# Fitting a minibinder to the β-sheet of TraK

The site on TraK, a type IV conjugative transfer protein from the Enterobacter cloacae complex, poses a problem of mixed chemistry. Its β-strands present aliphatic and aromatic side chains interspersed with arginines, and a short helix nearby carries charges of both signs. A binder must accommodate oily and polar groups within one interface.

Target sequence: MGRRADLRKNTGRTVRAVVNGQVPDDYQEYPVSRMPAYTPASDVRLTPERQFVGNHLRVVRYRMSNPGSITRSLRERDFWHKGVRAVMLSQNQLYAGGEGYAWIVFSDDGDTRP

Starting minibinder, 84 residues: PIIHVRILFDFEDDDDDDDDDDDDDRFVELEFTYDPGKDSPEDFIRRMIRLFRRRLRRYRKVDEDEREYLVEILRLLLRNFFNQ

This is the structural model for those sequences.
């Protein structure tokens, strides 16, 4: 029955705590001014609003806006970048001047490799 | 109003690389419809987590620790969705 006392074991306990909502127990909210560099492939402007860091993950909610003059179709893949583990969009298109939200999960320090 | 939720996950690379660039093998796309008239947020999250675990069992290179890691990500995203 020997379980390794490694990161995986602690991650299991942390996972149960994270599902409480609000700020998960092992996550801390950081000011968005400390955001890592991120450049999506789309022409949509991302403005970070909230950031939670912990458990080797970083979850950022961005307000996305379309500064252009045409409607933009959005694909989660357009936001994909090395280090991104998940992308969730509030909508699949943004009309000119429209706004929405993008939640992007980044790998923390362990997966910043190019 | 009915809300469509789409989430794209990138699998953490397993030791079993196939050199296949198929996006379906590397990415899991989940698409849900949230209807506030039919689902409470808590029931919706519980249902989505159950479906996601089932889907992840189809990937032999994803062990139990990796499944719970991905479930953590989904749960975090969905709770943020309803808190925002």
């Amino acid at each position: 029955m020997g379980r390794r006392a490694d990161l995986r074991k602690n991650t299991g306990r942390t996972v149960r705590a994270v599902v409480n909502g609000q700020v998960p127990d092992d996550y801390q909210e950081y000011p968005v001014s400390r955001m890592p560099a991120y450049t999506p492939a789309s022409d949509v402007r991302l403005t970070p609003e909230r950031q939670f860091v912990g458990n080797h993950l970083r979850v950022v909610r961005y307000r996305m806006s379309n500064p252009g003059s045409i409607t933009r179709s959005l694909r989660e893949r357009d936001f994909w970048h090395k280090g991104v583990r998940a992308v969730m969009l509030s909508q699949n298109q943004l009309y000119a001047g429209g706004e929405g939200y993008a939640w992007i999960v980044f790998s923390d320090d362990g997966d910043t490799r190019p | 109003p009915i809300i469509h939720v789409r989430i794209l996950f990138d699998f953490e690379d397993d030791d079993d690389d196939d050199d296949d660039d198929d996006d379906d093998d590397r990415f899991v796309e989940l698409e849900f419809t949230y209807d506030p008239g039919k689902d409470s947020p808590e029931d919706f999250i519980r249902r989505m987590i159950r479906l996601f675990r089932r889907r992840l069992r189809r990937y032999r290179k994803v062990d139990e620790d990796e499944r719970e890691y991905l479930v953590e990500i989904l749960r975090l995203l969905l709770r943020n969705f309803f808190n925002q």

All structures here are computed, and every effect on binding comes from calculation rather than experiment. The binder starts with its first strand paired to a target strand and its second helix lying across the sheet. Each mutant is compared with the incumbent, the best design so far.

## The first strand and the far end of the second helix

What does I7L do, given that the binder's I7, on the first strand, packs against the target's M88?

Prediction: The substitution is tolerated, and the starting design remains the incumbent. L7 also rests on M88. Elsewhere, the binder's F81 loses M88 and its E29 gains a salt bridge to the target's R77. Either isomer seems able to cover the methionine.

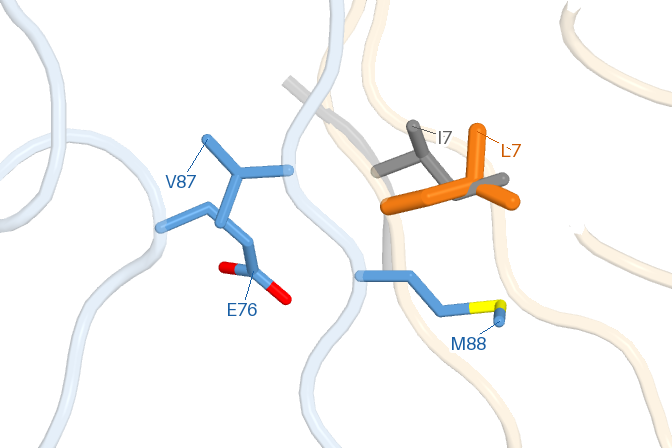
I7L near the target's E76, V87 and M88, with the old side chain gray, the new one orange and target residues blue, as in all the close-ups. Dashes in these pictures mark polar contacts in a single prediction; the discussion ignores those that don't recur across predictions.

How does R79K fare, when the binder's R79, in the second helix, has no lasting contact with the target?

Prediction: It ranks about level and is not adopted. K79 keeps the positive charge and likewise finds no steady partner. A new backbone hydrogen bond between the binder's Q84 and the target's R61 brings no evident benefit.

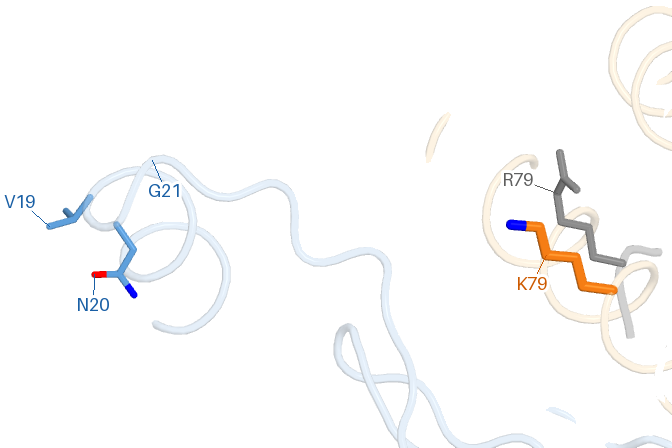
R79K with the target's V19, N20 and G21.

On the first strand, the binder's V5 also leans on the target's M88. What follows from V5I?

Prediction: The mutant is expected to be a stronger binder and becomes the incumbent. I5 has the same partner, so the contacts alone do not explain the gain. Isoleucine retains the β-branching that suits a strand, and its extra carbon may cover the methionine more fully.

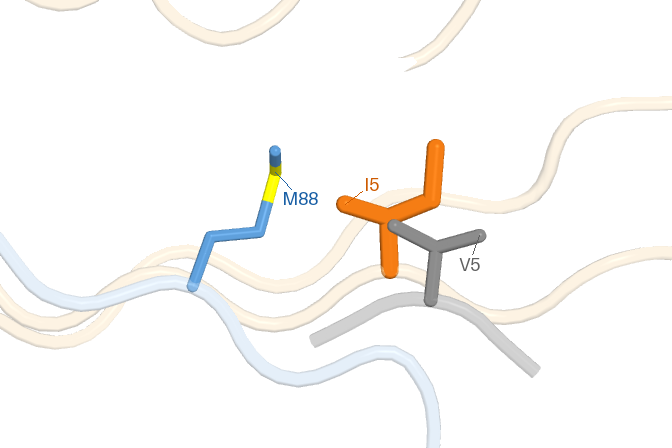
V5I beside the target's M88.

## The second helix and the loop leading into it

Does D63S matter, in a binder loop where D63 makes no steady contact with the target?

Prediction: It ranks worse and is dropped. S63 makes none either, and the binder's D24 gains a salt bridge to the target's R77, so the contacts leave the loss unexplained. The aspartate might help organize the start of the helix or attract the target's arginines from a distance.

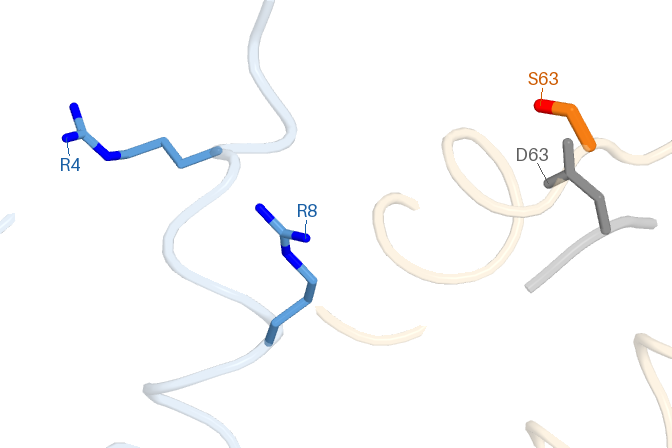
D63S with the target's R4 and R8.

The binder's Y69 reaches from the second helix to pack against the target's L57 and R85. What is the effect of Y69I?

Prediction: It outperforms the incumbent in silico and is carried forward with V5I. I69 only grazes R85, while the binder's E72 gains a hydrogen bond to the target's N55. Removing the bulky ring may let the helix settle more comfortably, even at the cost of direct contact.

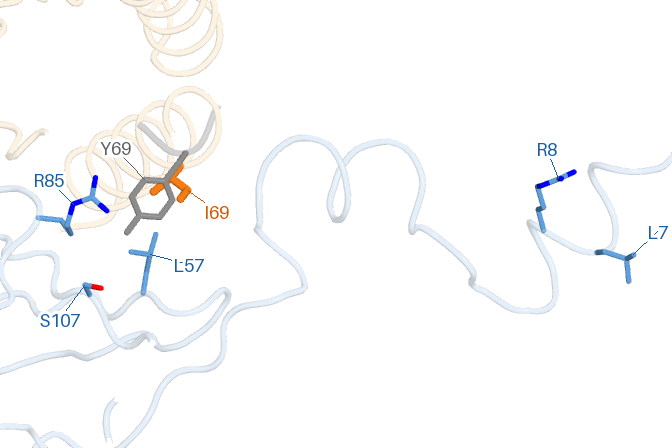
Y69I among the target's L7, R8, L57, R85 and S107.

One helical turn along, the binder's I73 sits against the target's L57, R85 and V105. What happens with I73F?

Prediction: The substitution is predicted to be severely damaging, and I73 stays. The mutant cannot be placed on the target with confidence, so its contacts are unknown. Phenylalanine is still hydrophobic, which points to shape: a broad, rigid ring probably does not fit between helix and sheet.

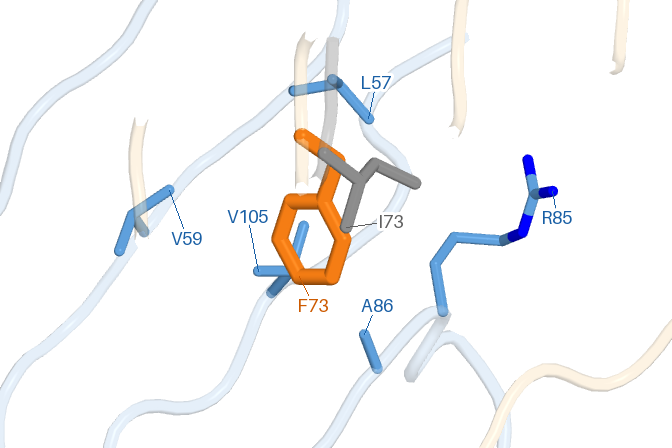
I73F laid onto the earlier design's pose, with the target's L57, V59, R85, A86 and V105.

What about L76P, where the binder's helical L76 touches the target's P24, Y27 and V59?

Prediction: This mutant ranks far worse and is rejected, with no reliable binding arrangement emerging. Proline lacks the backbone NH needed for helical hydrogen bonding and cannot match leucine's reach. It probably distorts the helix as well as uncovering a hydrophobic patch.

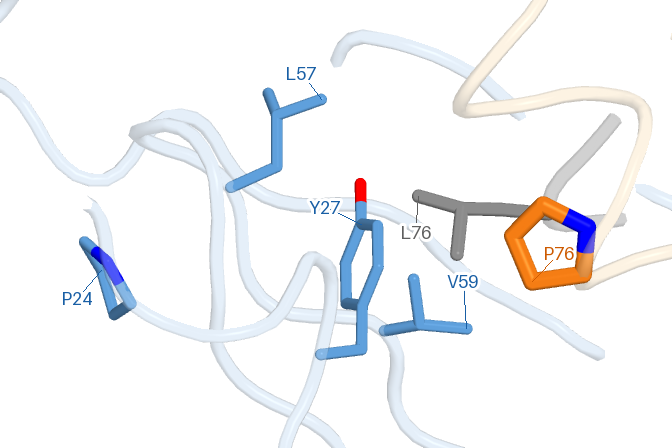
L76P with the target's P24, Y27, L57 and V59.

## The flank near the target's W80 and R85

On the binder's second strand, F27 lies against the target's R77 and W80. How does F27Q compare?

Prediction: The ranking hardly moves, and the incumbent stands. Q27 merely brushes W80, while the binder's D10 now packs against that tryptophan. The aromatic ring appears to contribute little, or its loss is offset nearby.

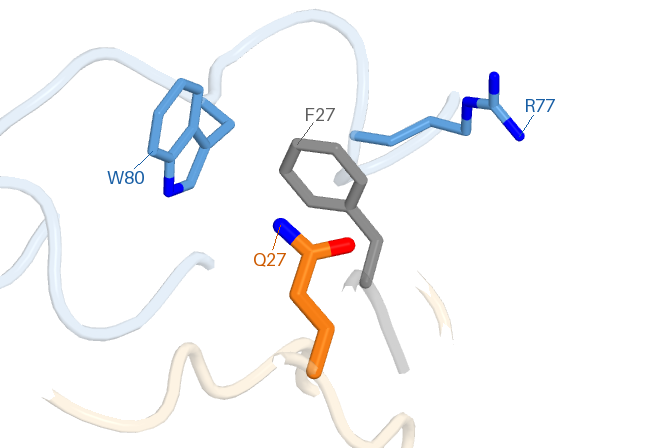
F27Q beside the target's R77 and W80.

Early in the second helix, the binder's E66 forms a salt bridge with the target's R85. What does E66D change?

Prediction: It is tolerated but not retained. The shorter D66 has no steady partner, and the binder's E12 also loses its packing and salt bridge with R85. These ion pairs seem to add little, perhaps because water competes well for charges at the rim.

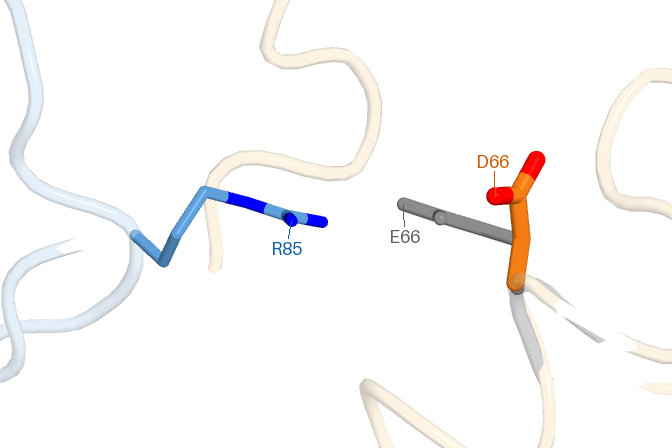
E66D with the target's R85.

## Across the sheet and along its borders

The binder's L77 projects from the second helix onto the target's M88, W103 and V105. What comes of L77K?

Prediction: The mutant is expected to be a much weaker binder and is discarded. No trustworthy pose is found. Lysine would bring a charge into a nonpolar cluster, where it would probably shed water without gaining a partner.

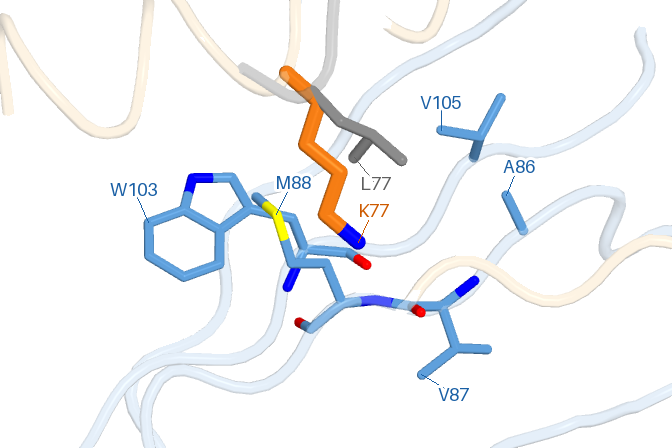
L77K laid onto the earlier design's pose, with the target's A86, V87, M88, W103 and V105.

A turn further on, the binder's N80 also contacts the target's W103. How does N80E rank?

Prediction: It comes out about even, so N80 stays. E80 packs against W103 and hydrogen-bonds to it. The binder's D10 gains contact with the target's W80, while its I73 loses the target's R85. The new bond may only repay the cost of partly desolvating a carboxylate.

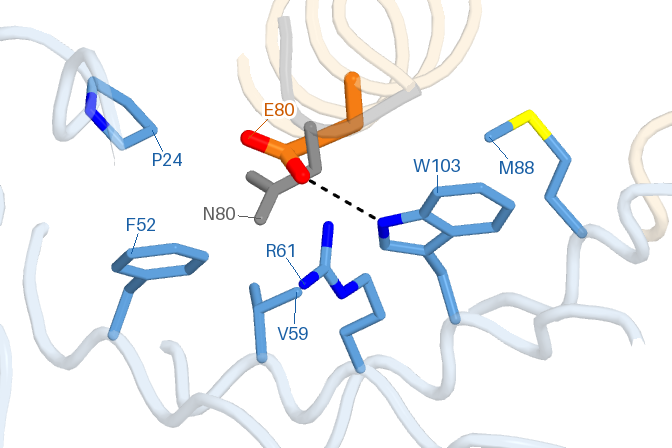
N80E among the target's P24, F52, V59, R61, M88 and W103.

Back on the second strand, what does F27M do to the binder's F27, which packs on the target's R77 and W80?

Prediction: Binding is predicted to be essentially unchanged, and the substitution is left out. M27 keeps W80 but not R77, and the binder's D10 again moves into contact with W80. With glutamine and methionine both accepted, this position appears undemanding.

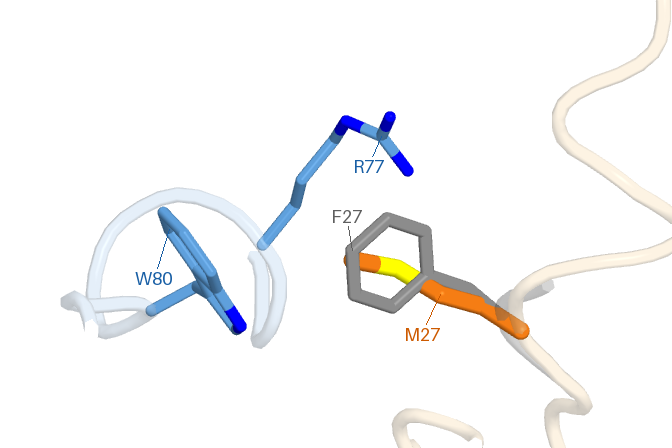
F27M beside the target's R77 and W80.

How does L76Y behave, replacing the binder leucine that meets the target's P24, Y27 and V59?

Prediction: It underperforms in silico, and leucine is kept. Y76 holds V59 and reaches the target's F52, but gives up P24 and Y27. The binder's E72 loses its hydrogen bonds to the target's Y27 and N55, and I73 loses the target's R85, although I69 picks up the target's L57. The larger ring probably nudges the helix out of place. Together with the proline result, this suggests a need for leucine's size and helical character.

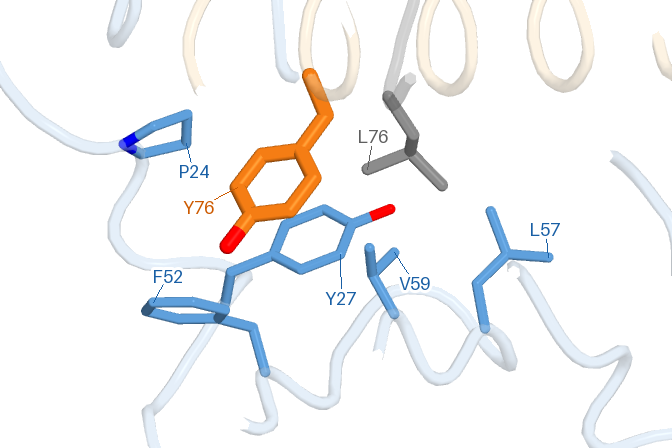
L76Y with the target's P24, Y27, F52, L57 and V59.

In the loop before the second strand, the binder's R26 just skims the target's W80. What results from R26F?

Prediction: The substitution is predicted to diminish binding and is set aside. F26 finds no steady partner, though the binder's D10 gains contact with W80. The contacts offer little explanation. One possibility is that an exposed ring suits this acidic binder loop less well than a positive charge does.

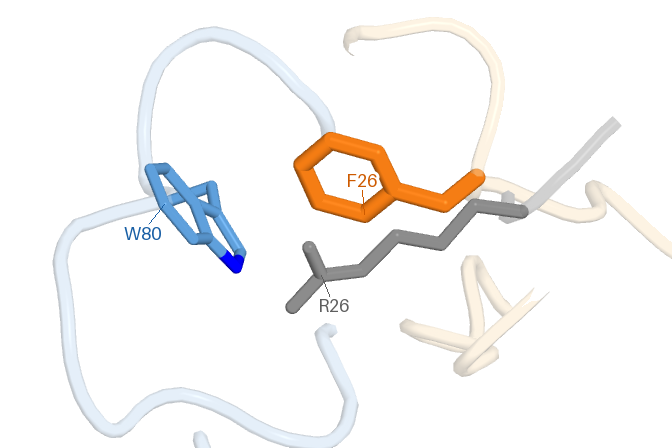
R26F near the target's W80.

The binder's R6, on the first strand, packs against the target's E76 and forms a salt bridge with it. What is the outcome of R6N?

Prediction: It ranks alongside the incumbent without replacing it. N6 makes only glancing contact with the target's E76, V87, M88 and L89, and the binder's E12 stops packing on the target's R85. Here too, a peripheral salt bridge appears dispensable.

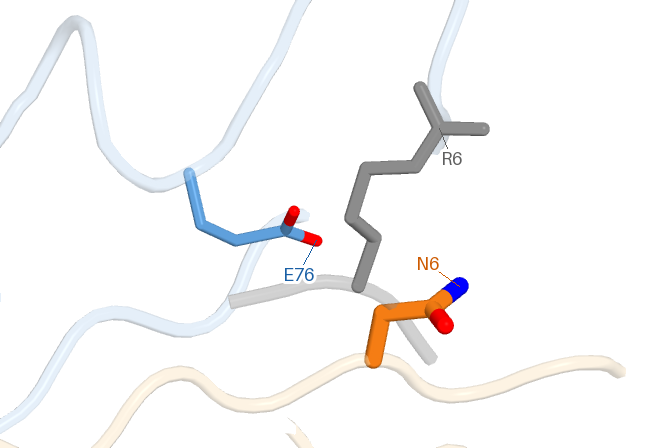
R6N beside the target's E76.

With V5I and Y69I in place, the binder's R79 still has no steady partner on the target. What does R79K do in this setting?

Prediction: Again it is tolerated and not adopted. K79 comes only into light contact with the target's P24, consistent with a position that mostly faces solvent.

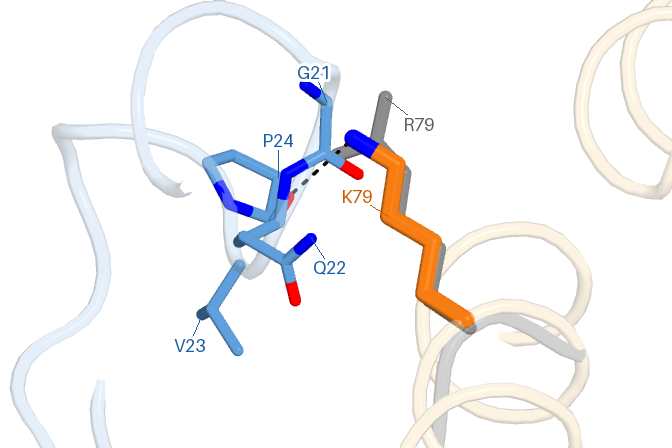
R79K with the target's G21, Q22, V23 and P24.

What happens with L77W, at the binder leucine nestled against the target's M88, W103 and V105?

Prediction: It ranks far worse, and L77 remains. The complex can no longer be modelled confidently. The indole is probably too large for the space. Since lysine also fares badly, the position seems to need both nonpolar character and modest size.

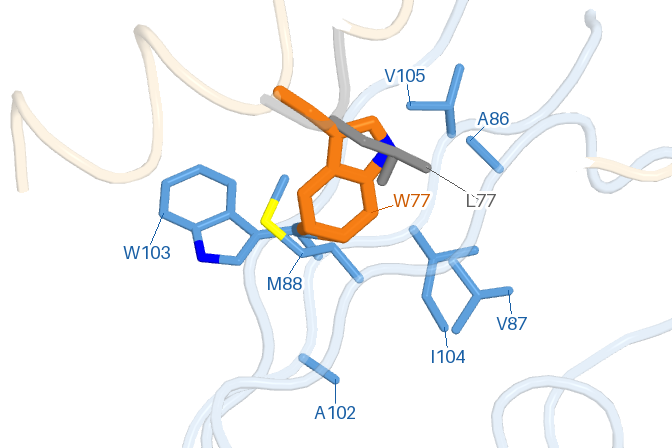
L77W laid onto the earlier design's pose, with the target's A86, V87, M88, A102, W103, I104 and V105.

On the first strand, the binder's D10 hydrogen-bonds to the target's W80, packs on its R85 and bonds to R85 through the backbone. How does D10F fare?

Prediction: It is predicted to boost binding and becomes the incumbent. F10 preserves the backbone bonding and packs against the target's W80, V84 and R85. The pose shifts: the binder's E12 loses its salt bridge and packing with R85, and its F27 leaves W80. A ring probably suits the tryptophan, valine and arginine stem better than a carboxylate does, though the shift may also contribute.

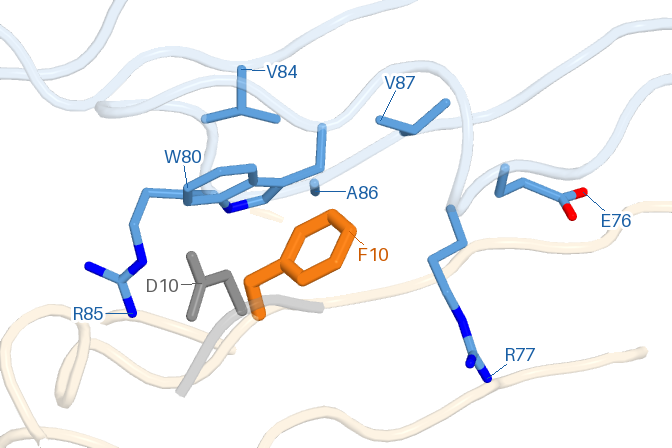
D10F among the target's E76, R77, W80, V84, R85, A86 and V87.

## The whole interface

The best design combines V5I, Y69I and D10F. It ranks far better than the start, and its predicted interface is confident.

Final sequence: PIIHIRILFFFEDDDDDDDDDDDDDRFVELEFTYDPGKDSPEDFIRRMIRLFRRRLRRYRKVDEDEREILVEILRLLLRNFFNQ

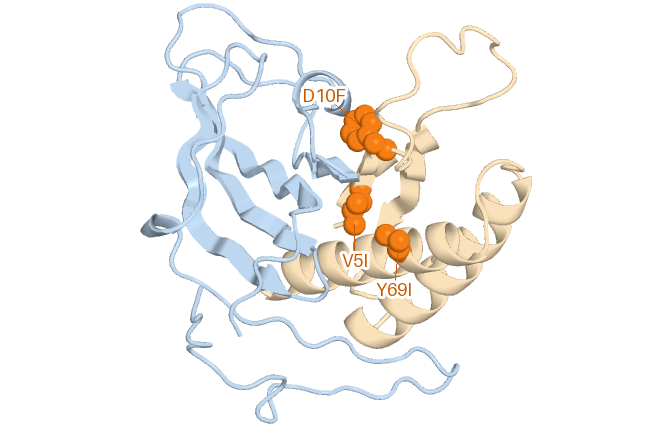
The final complex, with the target pale blue, the binder pale orange and the side chains that differ from the start as orange spheres.

The predictions favor a binder that extends the target's sheet, with backbone hydrogen bonds from binder positions 8 and 10 to the target's V87 and R85. Along that strand, they favor isoleucine over valine at 5 and accept isoleucine or leucine at 7, both positions covering the target's M88. At 10 they prefer phenylalanine to aspartate, facing the target's W80 and V84.

On the second helix, they favor medium-sized aliphatic side chains: I73 against the target's L57, R85 and V105, L76 against its Y27 and V59, and L77 against its M88, W103 and V105. Isoleucine also ranks above tyrosine at 69. The binder's F81 adds cover over the target's M88 and W103, but is untested.

Binder positions 6, 27, 66, 79 and 80 accept the alternatives tried, with no predicted reward for a new hydrogen bond at 80 or penalty for lost salt bridges at 6 and 66. The loop residues R26 and D63 are favored over their replacements despite making little contact. Above all, the predictions argue against large rings at 73, 76 and 77, a positive charge at 77, and proline at 76 in the helix that crosses the sheet.